# Nanobody variants against the UPF0102 protein SAMN04489806_3267

Target, the Actinomycetes UPF0102 protein SAMN04489806_3267: MQASTSTREFGARGEQLAADYLTGSGYEIVERNWRCPHGEIDIIARRGDTVVFVEVKTRSGIGFGHPFEAVTRDKVRRLRRLVGAWCAQTAPRPRRMRIDVIGILWPPDGEPALEHLKQVG

Starting nanobody (VHH): DVQLVESGGGLVQAGGSLRLSCAASGFISSLSYTYWGRQAPGKGREWVSGIWHGSGNTAYAKSVKGRFTISRDNAKNTLYLQMNNLKPEDTALYYCARIDFLLNGAEYWGQGTQVTVSS

Folding the sequences together gives this model.
Amino acid sequence: MQASTSTREFGARGEQLAADYLTGSGYEIVERNWRCPHGEIDIIARRGDTVVFVEVKTRSGIGFGHPFEAVTRDKVRRLRRLVGAWCAQTAPRPRRMRIDVIGILWPPDGEPALEHLKQVG
Amino acid sequence: DVQLVESGGGLVQAGGSLRLSCAASGFISSLSYTYWGRQAPGKGREWVSGIWHGSGNTAYAKSVKGRFTISRDNAKNTLYLQMNNLKPEDTALYYCARIDFLLNGAEYWGQGTQVTVSS
Repeated sequence: MQASTSTREFGARGEQLAADYLTGSGYEIVERNWRCPHGEIDIIARRGDTVVFVEVKTRSGIGFGHPFEAVTRDKVRRLRRLVGAWCAQTAPRPRRMRIDVIGILWPPDGEPALEHLKQVG
Repeated sequence: DVQLVESGGGLVQAGGSLRLSCAASGFISSLSYTYWGRQAPGKGREWVSGIWHGSGNTAYAKSVKGRFTISRDNAKNTLYLQMNNLKPEDTALYYCARIDFLLNGAEYWGQGTQVTVSS
């Protein structure tokens, strides 16, 4: 199986699908792949007076999987730190903010299945 | 601690049926996906069917659509795969897996149950 290059391309396809889904659902994409020294936010979108920080994760359903210990469980805390960093660089601060997660299951020979969970933390 | 244990595999004649079970334990988030995969001898892994925990939305690989049905019993934390009209090419180790998209896409695996379809 093609490893790191294919993995990055696969993730980019998933992120594009999420962006298209958000646009089709009435969100405006403000920025994608925003970076700071502490990490990256996949998609920053807006709907009304709410700025939404979206994390996107894509899986094929044919991978080997990752042991639970190999994937840190401080994701929400890390994301809040990134949101804080974004706010410090962006003025004025949005009236409302929200963190969402989009999960995509995209088998090699199948259609993608997307679920959007709003207000994760 | 998430654990997945499959059962219900066996030897069956072509045209027959089997029902696989996947007993799950541990916490499951609202953005989790639980699925059946399979791996035939000398072949790569193949995604078969899955279900989103929150919405209940299901999907099937083209090769099994119309013959296999995924279902769940949330009270028993158990996933099922009803396999009808089995063909020799369905012979494989069938495994249950779960992806927790709120935990950065962490995956958990069962050890699998063997299904062998004789002609």

The site spanned target strands bearing K57, R59, V101 to L105 and A113 to L117, together with the neighboring stretch from G61 to R73. In the starting design, CDR1 lay against target G61, V101, L105, E115 and L117, CDR2 gathered around target E115, and CDR3 reached target K57, R59 and F68. Numbering is sequential along each chain and follows no antibody scheme.

All structures and binding outcomes here are predictions from a modeled interface, not measurements.

## Design 1: L102F

L102F in CDR3 was predicted to be deleterious. The leucine had rested against target V101 and L117, and with phenylalanine the binder could not be placed reliably. That aliphatic patch may lack room for a rigid ring.

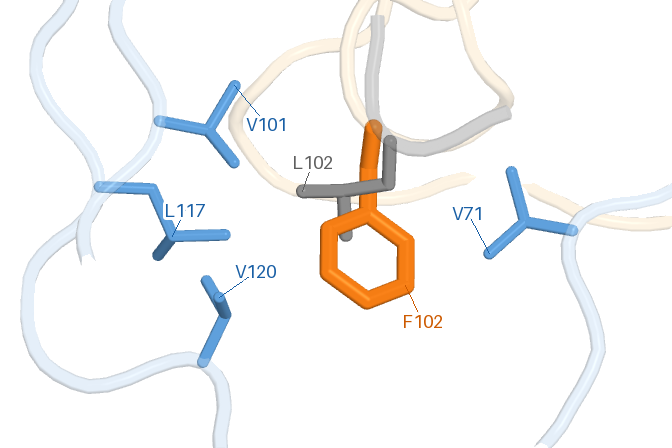
L102F is shown with the old side chain in gray, the new one in orange, and target V71, V101, L117 and V120 in blue. Each close-up shows one of several predicted models, with close polar atoms joined by dashes; only those that persist from model to model count as bonds in the text.

## Design 2: F101Y + L103F

The CDR3 pair F101Y + L103F was superior by the score and became the running best. Y101 kept target K57 and G103, exchanged packing against target R59 and I104 for F68, and hydrogen-bonded to the target I104 backbone, presumably through its new hydroxyl. Binder position 103 moved from target F68 to R73, and both new residues formed main-chain hydrogen bonds with target V71. These gains apparently outweighed the bonds that binder N104 and G105 lost at target K57 and R59.

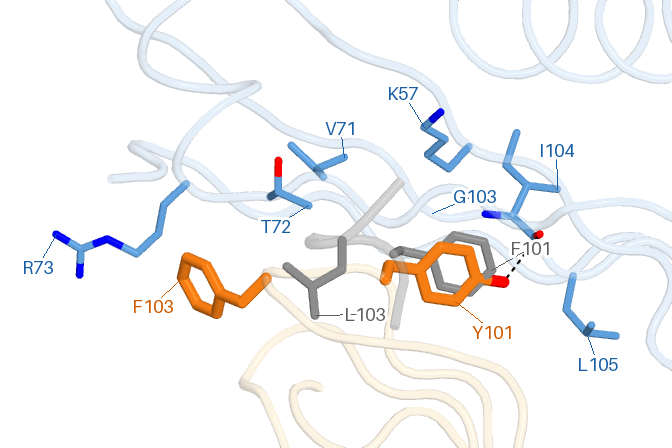
F101Y + L103F is shown among target K57, V71, R73, G103 and I104.

## Design 3: W52N

With W52N in CDR2, predicted binding was far weaker. The tryptophan had covered target G103, I104 and A113 to E115, whereas the variant had no dependable binding mode. A small polar amide probably cannot replace a broad ring lying across two strands.

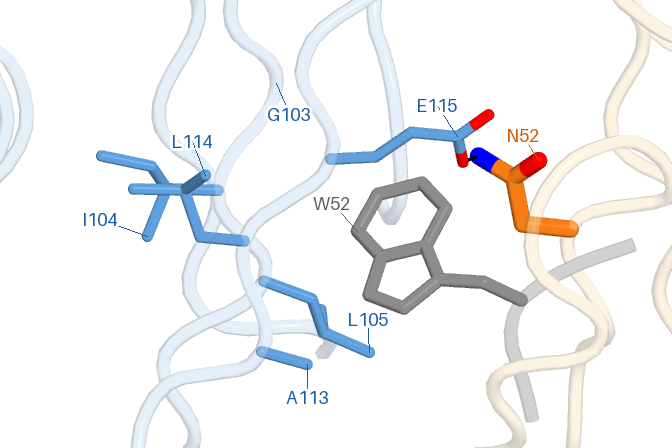
W52N appears beside target G103 to L105 and A113 to E115.

## Design 4: G54A + E107R

G54A + E107R was computed to be strongly unfavorable. G54 in CDR2 had only grazed target E115, while E107 in CDR3 had formed a salt bridge with target R59. The new complex was too uncertain to interpret. Repulsion between the arginines is plausible, but neither swap was tested alone.

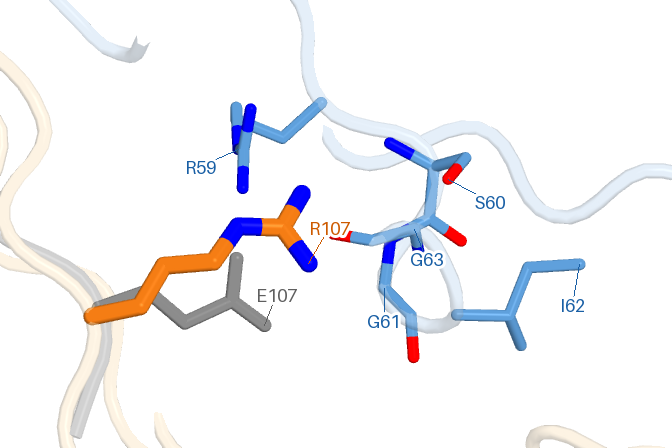
E107R, laid onto the earlier design's pose, is shown near target R59 to G63.

## Design 5: Y101F

The reversal Y101F was predicted to bind far more weakly than the running best. Phenylalanine still met target K57 and G103 and added R59, I104 and L105, but the hydrogen bonds to the target V71 and I104 backbones disappeared. Since only a hydroxyl was removed, that group likely anchors CDR3 in a way that extra packing cannot replace.

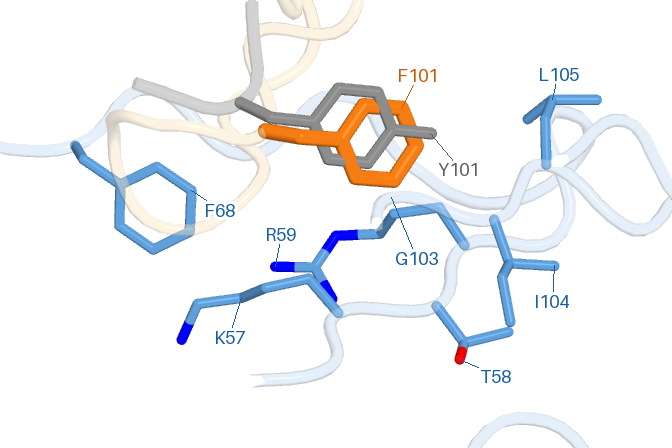
Y101F is drawn with target K57, R59, F68 and G103 to L105.

## Design 6: A106F

A106F in CDR3 was inferior by the score. Alanine had brushed target F68, yet the larger ring found no lasting partner. Elsewhere, binder W109 gained target G63 and binder Y33 lost target A113. The added bulk may have shifted the loop without adding useful contact of its own.

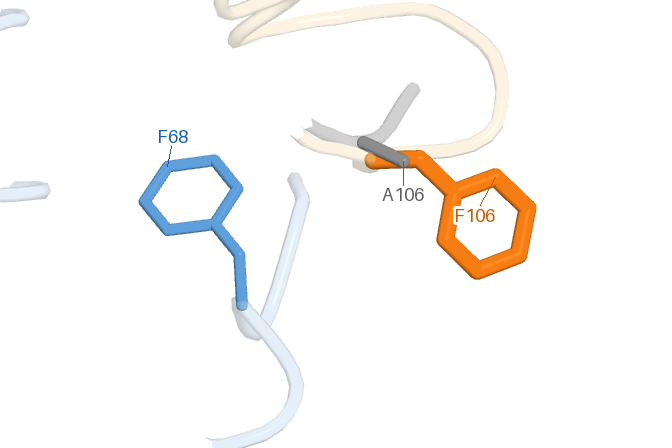
A106F is shown next to target F68.

## Design 7: G54K

G54K in CDR2 was predicted to be neutral and was not carried forward. Like glycine, lysine only skimmed target E115, forming no salt bridge, and it just reached target L117. Packing elsewhere showed both gains and losses. The position seems peripheral enough to tolerate a long side chain.

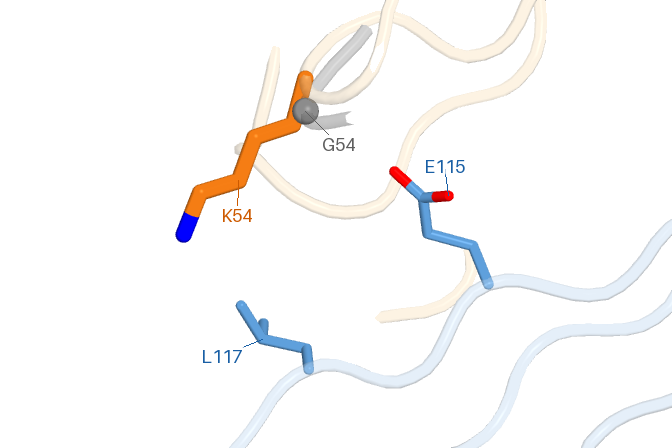
G54K appears with target E115 and L117.

## Design 8: Y101W + E107D

Predicted binding was much weaker for Y101W + E107D, and no reliable arrangement emerged. Tryptophan lacks the hydroxyl that probably tied binder Y101 to target I104, and aspartate shortens the side chain that had reached target R59. Either CDR3 swap could account for the loss.

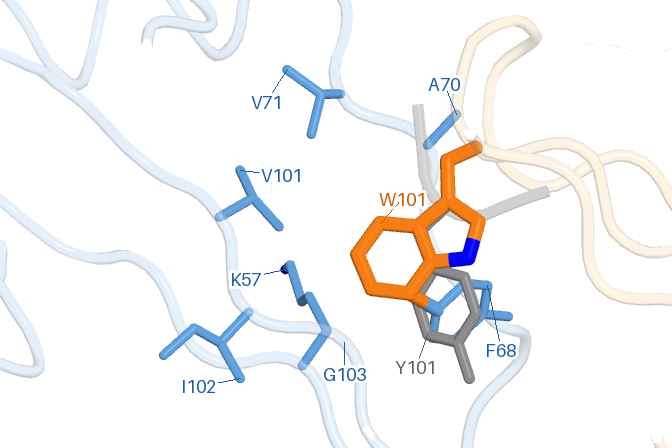
Y101W is shown among target K57, F68, V71 and V101 to G103.

## Design 9: W52R + G105R

W52R + G105R was predicted to be highly deleterious, and the binder's placement became uncertain. The first swap removed the CDR2 ring covering target G103, I104 and A113 to E115. The second put a long, charged residue where a CDR3 glycine had lightly met target F68 and A70. Lost packing and crowding may both have contributed.

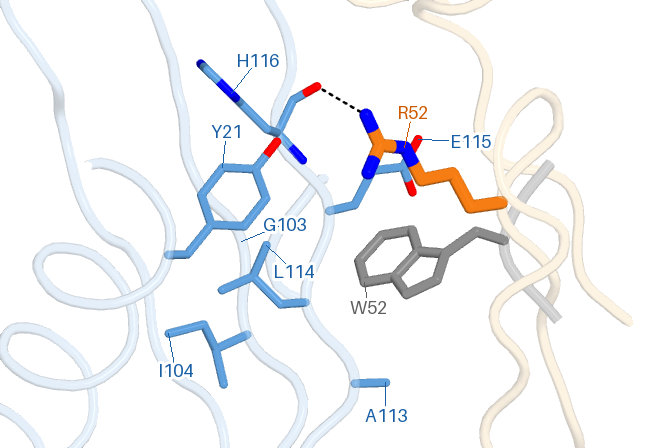
W52R is drawn beside target G103, I104 and A113 to H116.

## Design 10: D100M + G105V

D100M + G105V was far inferior by the score. Both CDR3 residues had made only glancing contact with target F68 and A70, and the variant gave no trustworthy structure, so contacts do not explain the result. The loop's shape may depend on the aspartate, the flexible glycine or both.

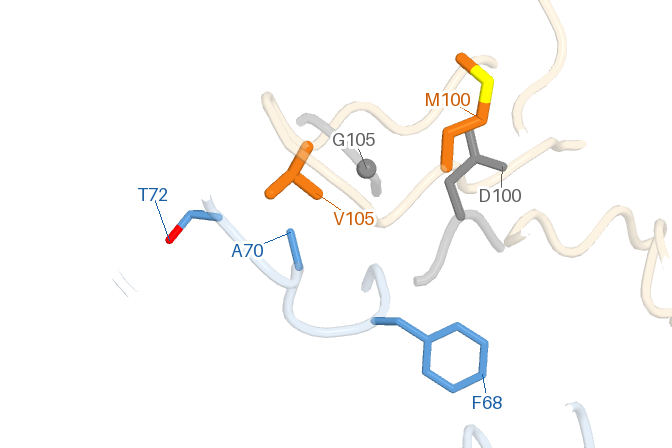
D100M + G105V appears near target F68, A70 and T72.

## Design 11: Y101F + L102I

Y101F + L102I in CDR3 was computed to be very unfavorable. F101 again lacked the bonds to target V71 and I104, the isoleucine kept target L117 but lost V101, and binder F103 left target R73. Y101F alone had already been costly, so the isoleucine's share is unclear.

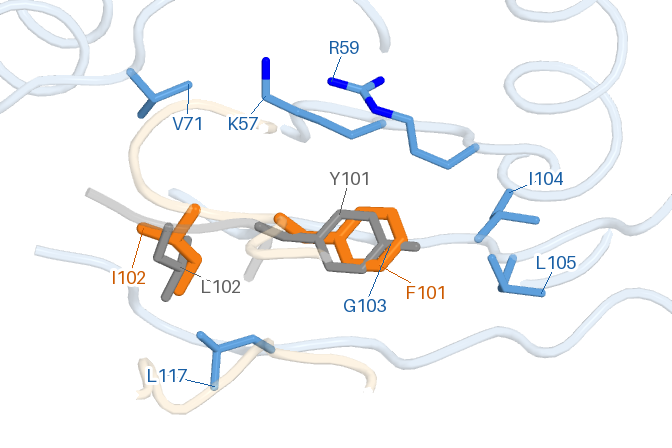
Y101F + L102I is shown with target K57, R59, V71, I104 and L117.

## Design 12: S30R + Y33I

S30R + Y33I in CDR1 was predicted to bind more tightly, and both swaps joined the running best. Arginine lay against target L117, which serine had scarcely reached, probably using the aliphatic part of its side chain. Isoleucine held target L105 but gave up A113, and binder L102 lost target V101. The added L117 contact could explain the gain, although the swaps were not separated.

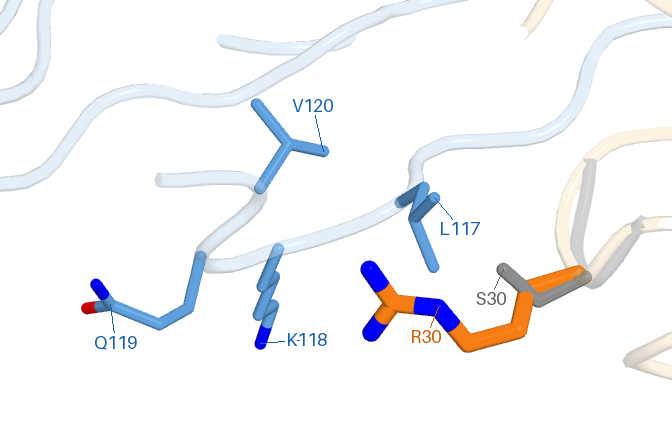
S30R is drawn alongside target L117 to V120.

## Design 13: L31I + G54R

L31I + G54R was far inferior by the score to the new running best. In CDR1, isoleucine retained target E115 and L117 but lost V101, while the CDR2 arginine only grazed target E115. New bonds from binder W52 and N57 to the target backbone did not compensate. Because lysine had been tolerated at binder position 54, L31I is the likelier cause, though unproven.

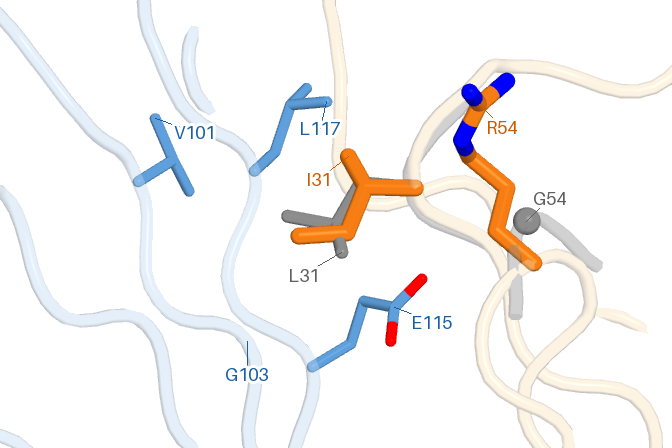
L31I + G54R appears with target V101, G103, E115 and L117.

## Design 14: L31V + E107D

For L31V + E107D, predicted binding was much weaker, and the complex could not be modeled with confidence. Binder L31 had spanned target V101, E115 and L117, whereas binder E107 by then only skirted target G63 and G65. Valine's shorter reach is a reasonable suspect, but the aspartate cannot be excluded.

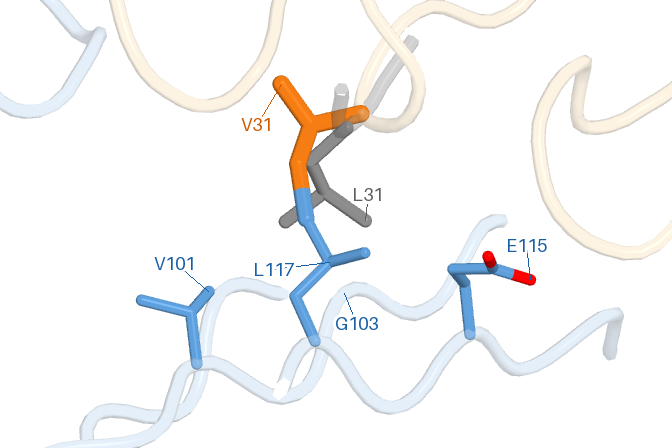
L31V is shown facing target V101, G103, E115 and L117.

## Design 15: I99H + L102V

The CDR3 swaps I99H + L102V were predicted to be strongly deleterious. Histidine added a hydrogen bond to target R59 but lost isoleucine's contact with target F68, and valine hardly reached target L117. Binder Y101 also lost target G103 and its bond to target I104, suggesting that the pair unseated the loop.

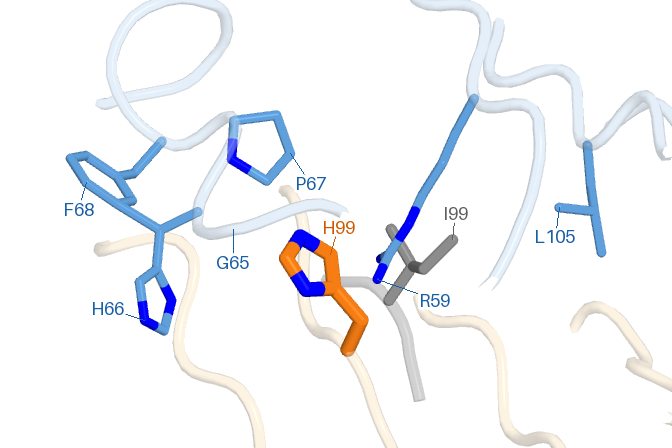
I99H is drawn among target R59, G65 to F68 and L105.

## Design 16: L102V

L102V alone was predicted to bind far more weakly. Valine still contacted target L117, and binder W52 and N57 gained bonds to the target backbone, so the contacts leave the loss unexplained. Taken with L102F, this suggests that the position needs leucine's particular length and shape.

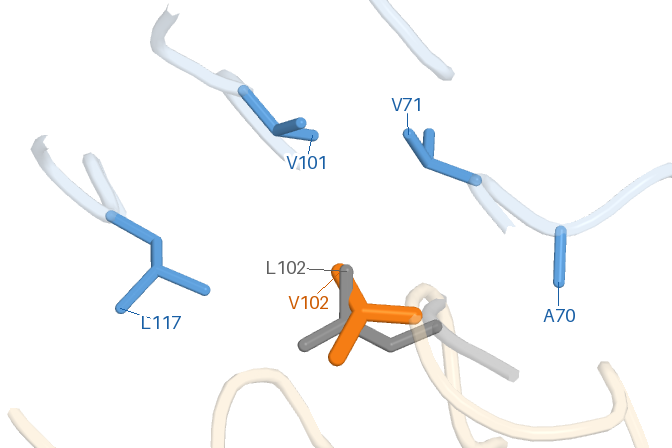
L102V appears beside target A70, V71, V101 and L117.

## Design 17: Y35K

Y35K in CDR1 was computed to be highly unfavorable. Tyrosine had bridged target G61 and L105, and the lysine variant settled into no convincing position. A flexible cation probably replaces that flat surface poorly, especially near target R59.

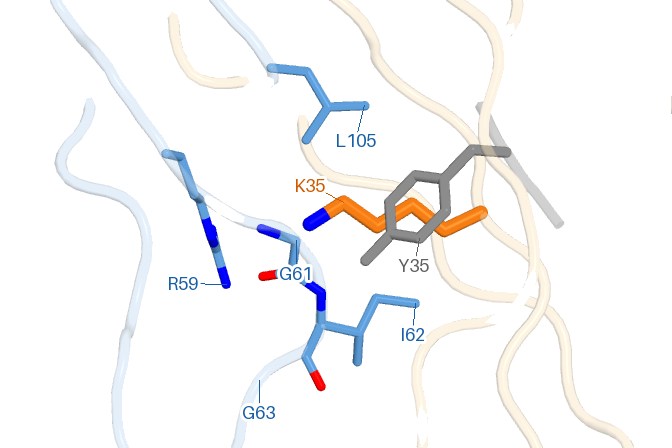
Y35K is shown with target R59, G61 to G63 and L105.

## Design 18: A106G

With A106G in CDR3, predicted binding was far stronger, and this design became the running best. Alanine had held no persistent target contact at this stage, and glycine merely brushed target F68. However, binder L102 regained target V101 and binder E107 settled against target F68. Removing the methyl group may have let the loop seat more closely, consistent with the penalty for phenylalanine here.

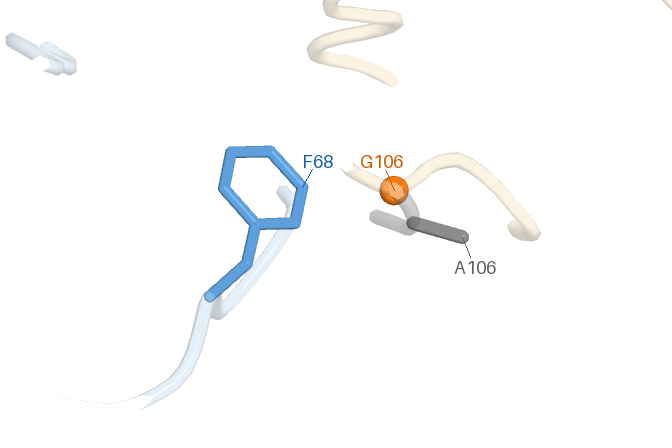
A106G is drawn next to target F68.

## The best design and what the target wants

Design 18 was the best overall, carrying S30R + Y33I + F101Y + L103F + A106G. It was predicted to bind far more tightly than the start, with a confidently modeled interface.

Final sequence: DVQLVESGGGLVQAGGSLRLSCAASGFISRLSITYWGRQAPGKGREWVSGIWHGSGNTAYAKSVKGRFTISRDNAKNTLYLQMNNLKPEDTALYYCARIDYLFNGGEYWGQGTQVTVSS

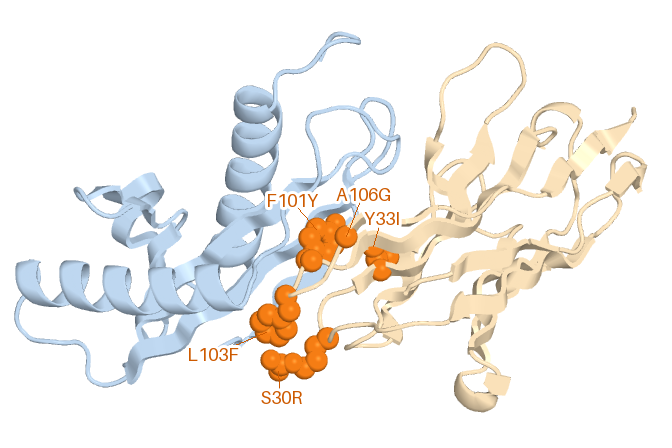
The whole final complex is shown with the target in pale blue, the binder in pale orange and the side chains that differ from the start as orange spheres.

The predictions favor a CDR3 anchored by tyrosine at binder position 101, which in the final model bonded to the backbone of target V71, I104 and L105. Leucine suits binder position 102, against target V101 and L117, and glycine suits position 106. They also favor aromatic binder residues W52, over target A113 to E115, and Y35, between target G61 and L105. Single swaps support each of these preferences.

Support is less direct for binder R30 and L31 at target L117, I33 at target L105, I99 at target R59 and F68, and F103 at target R73, since these changed only in pairs. Binder S55 and N57 supplied hydrogen bonds to target E115 but were never varied.

The predictions argue against removing the binder's Y101 hydroxyl, replacing W52 or Y35 with nonaromatic polar residues, resizing L102 or adding bulk at position 106. Binder D100, G105 and E107, the last salt-bridged to target R59, are provisionally best kept, because every pair that altered them was computed to be strongly unfavorable.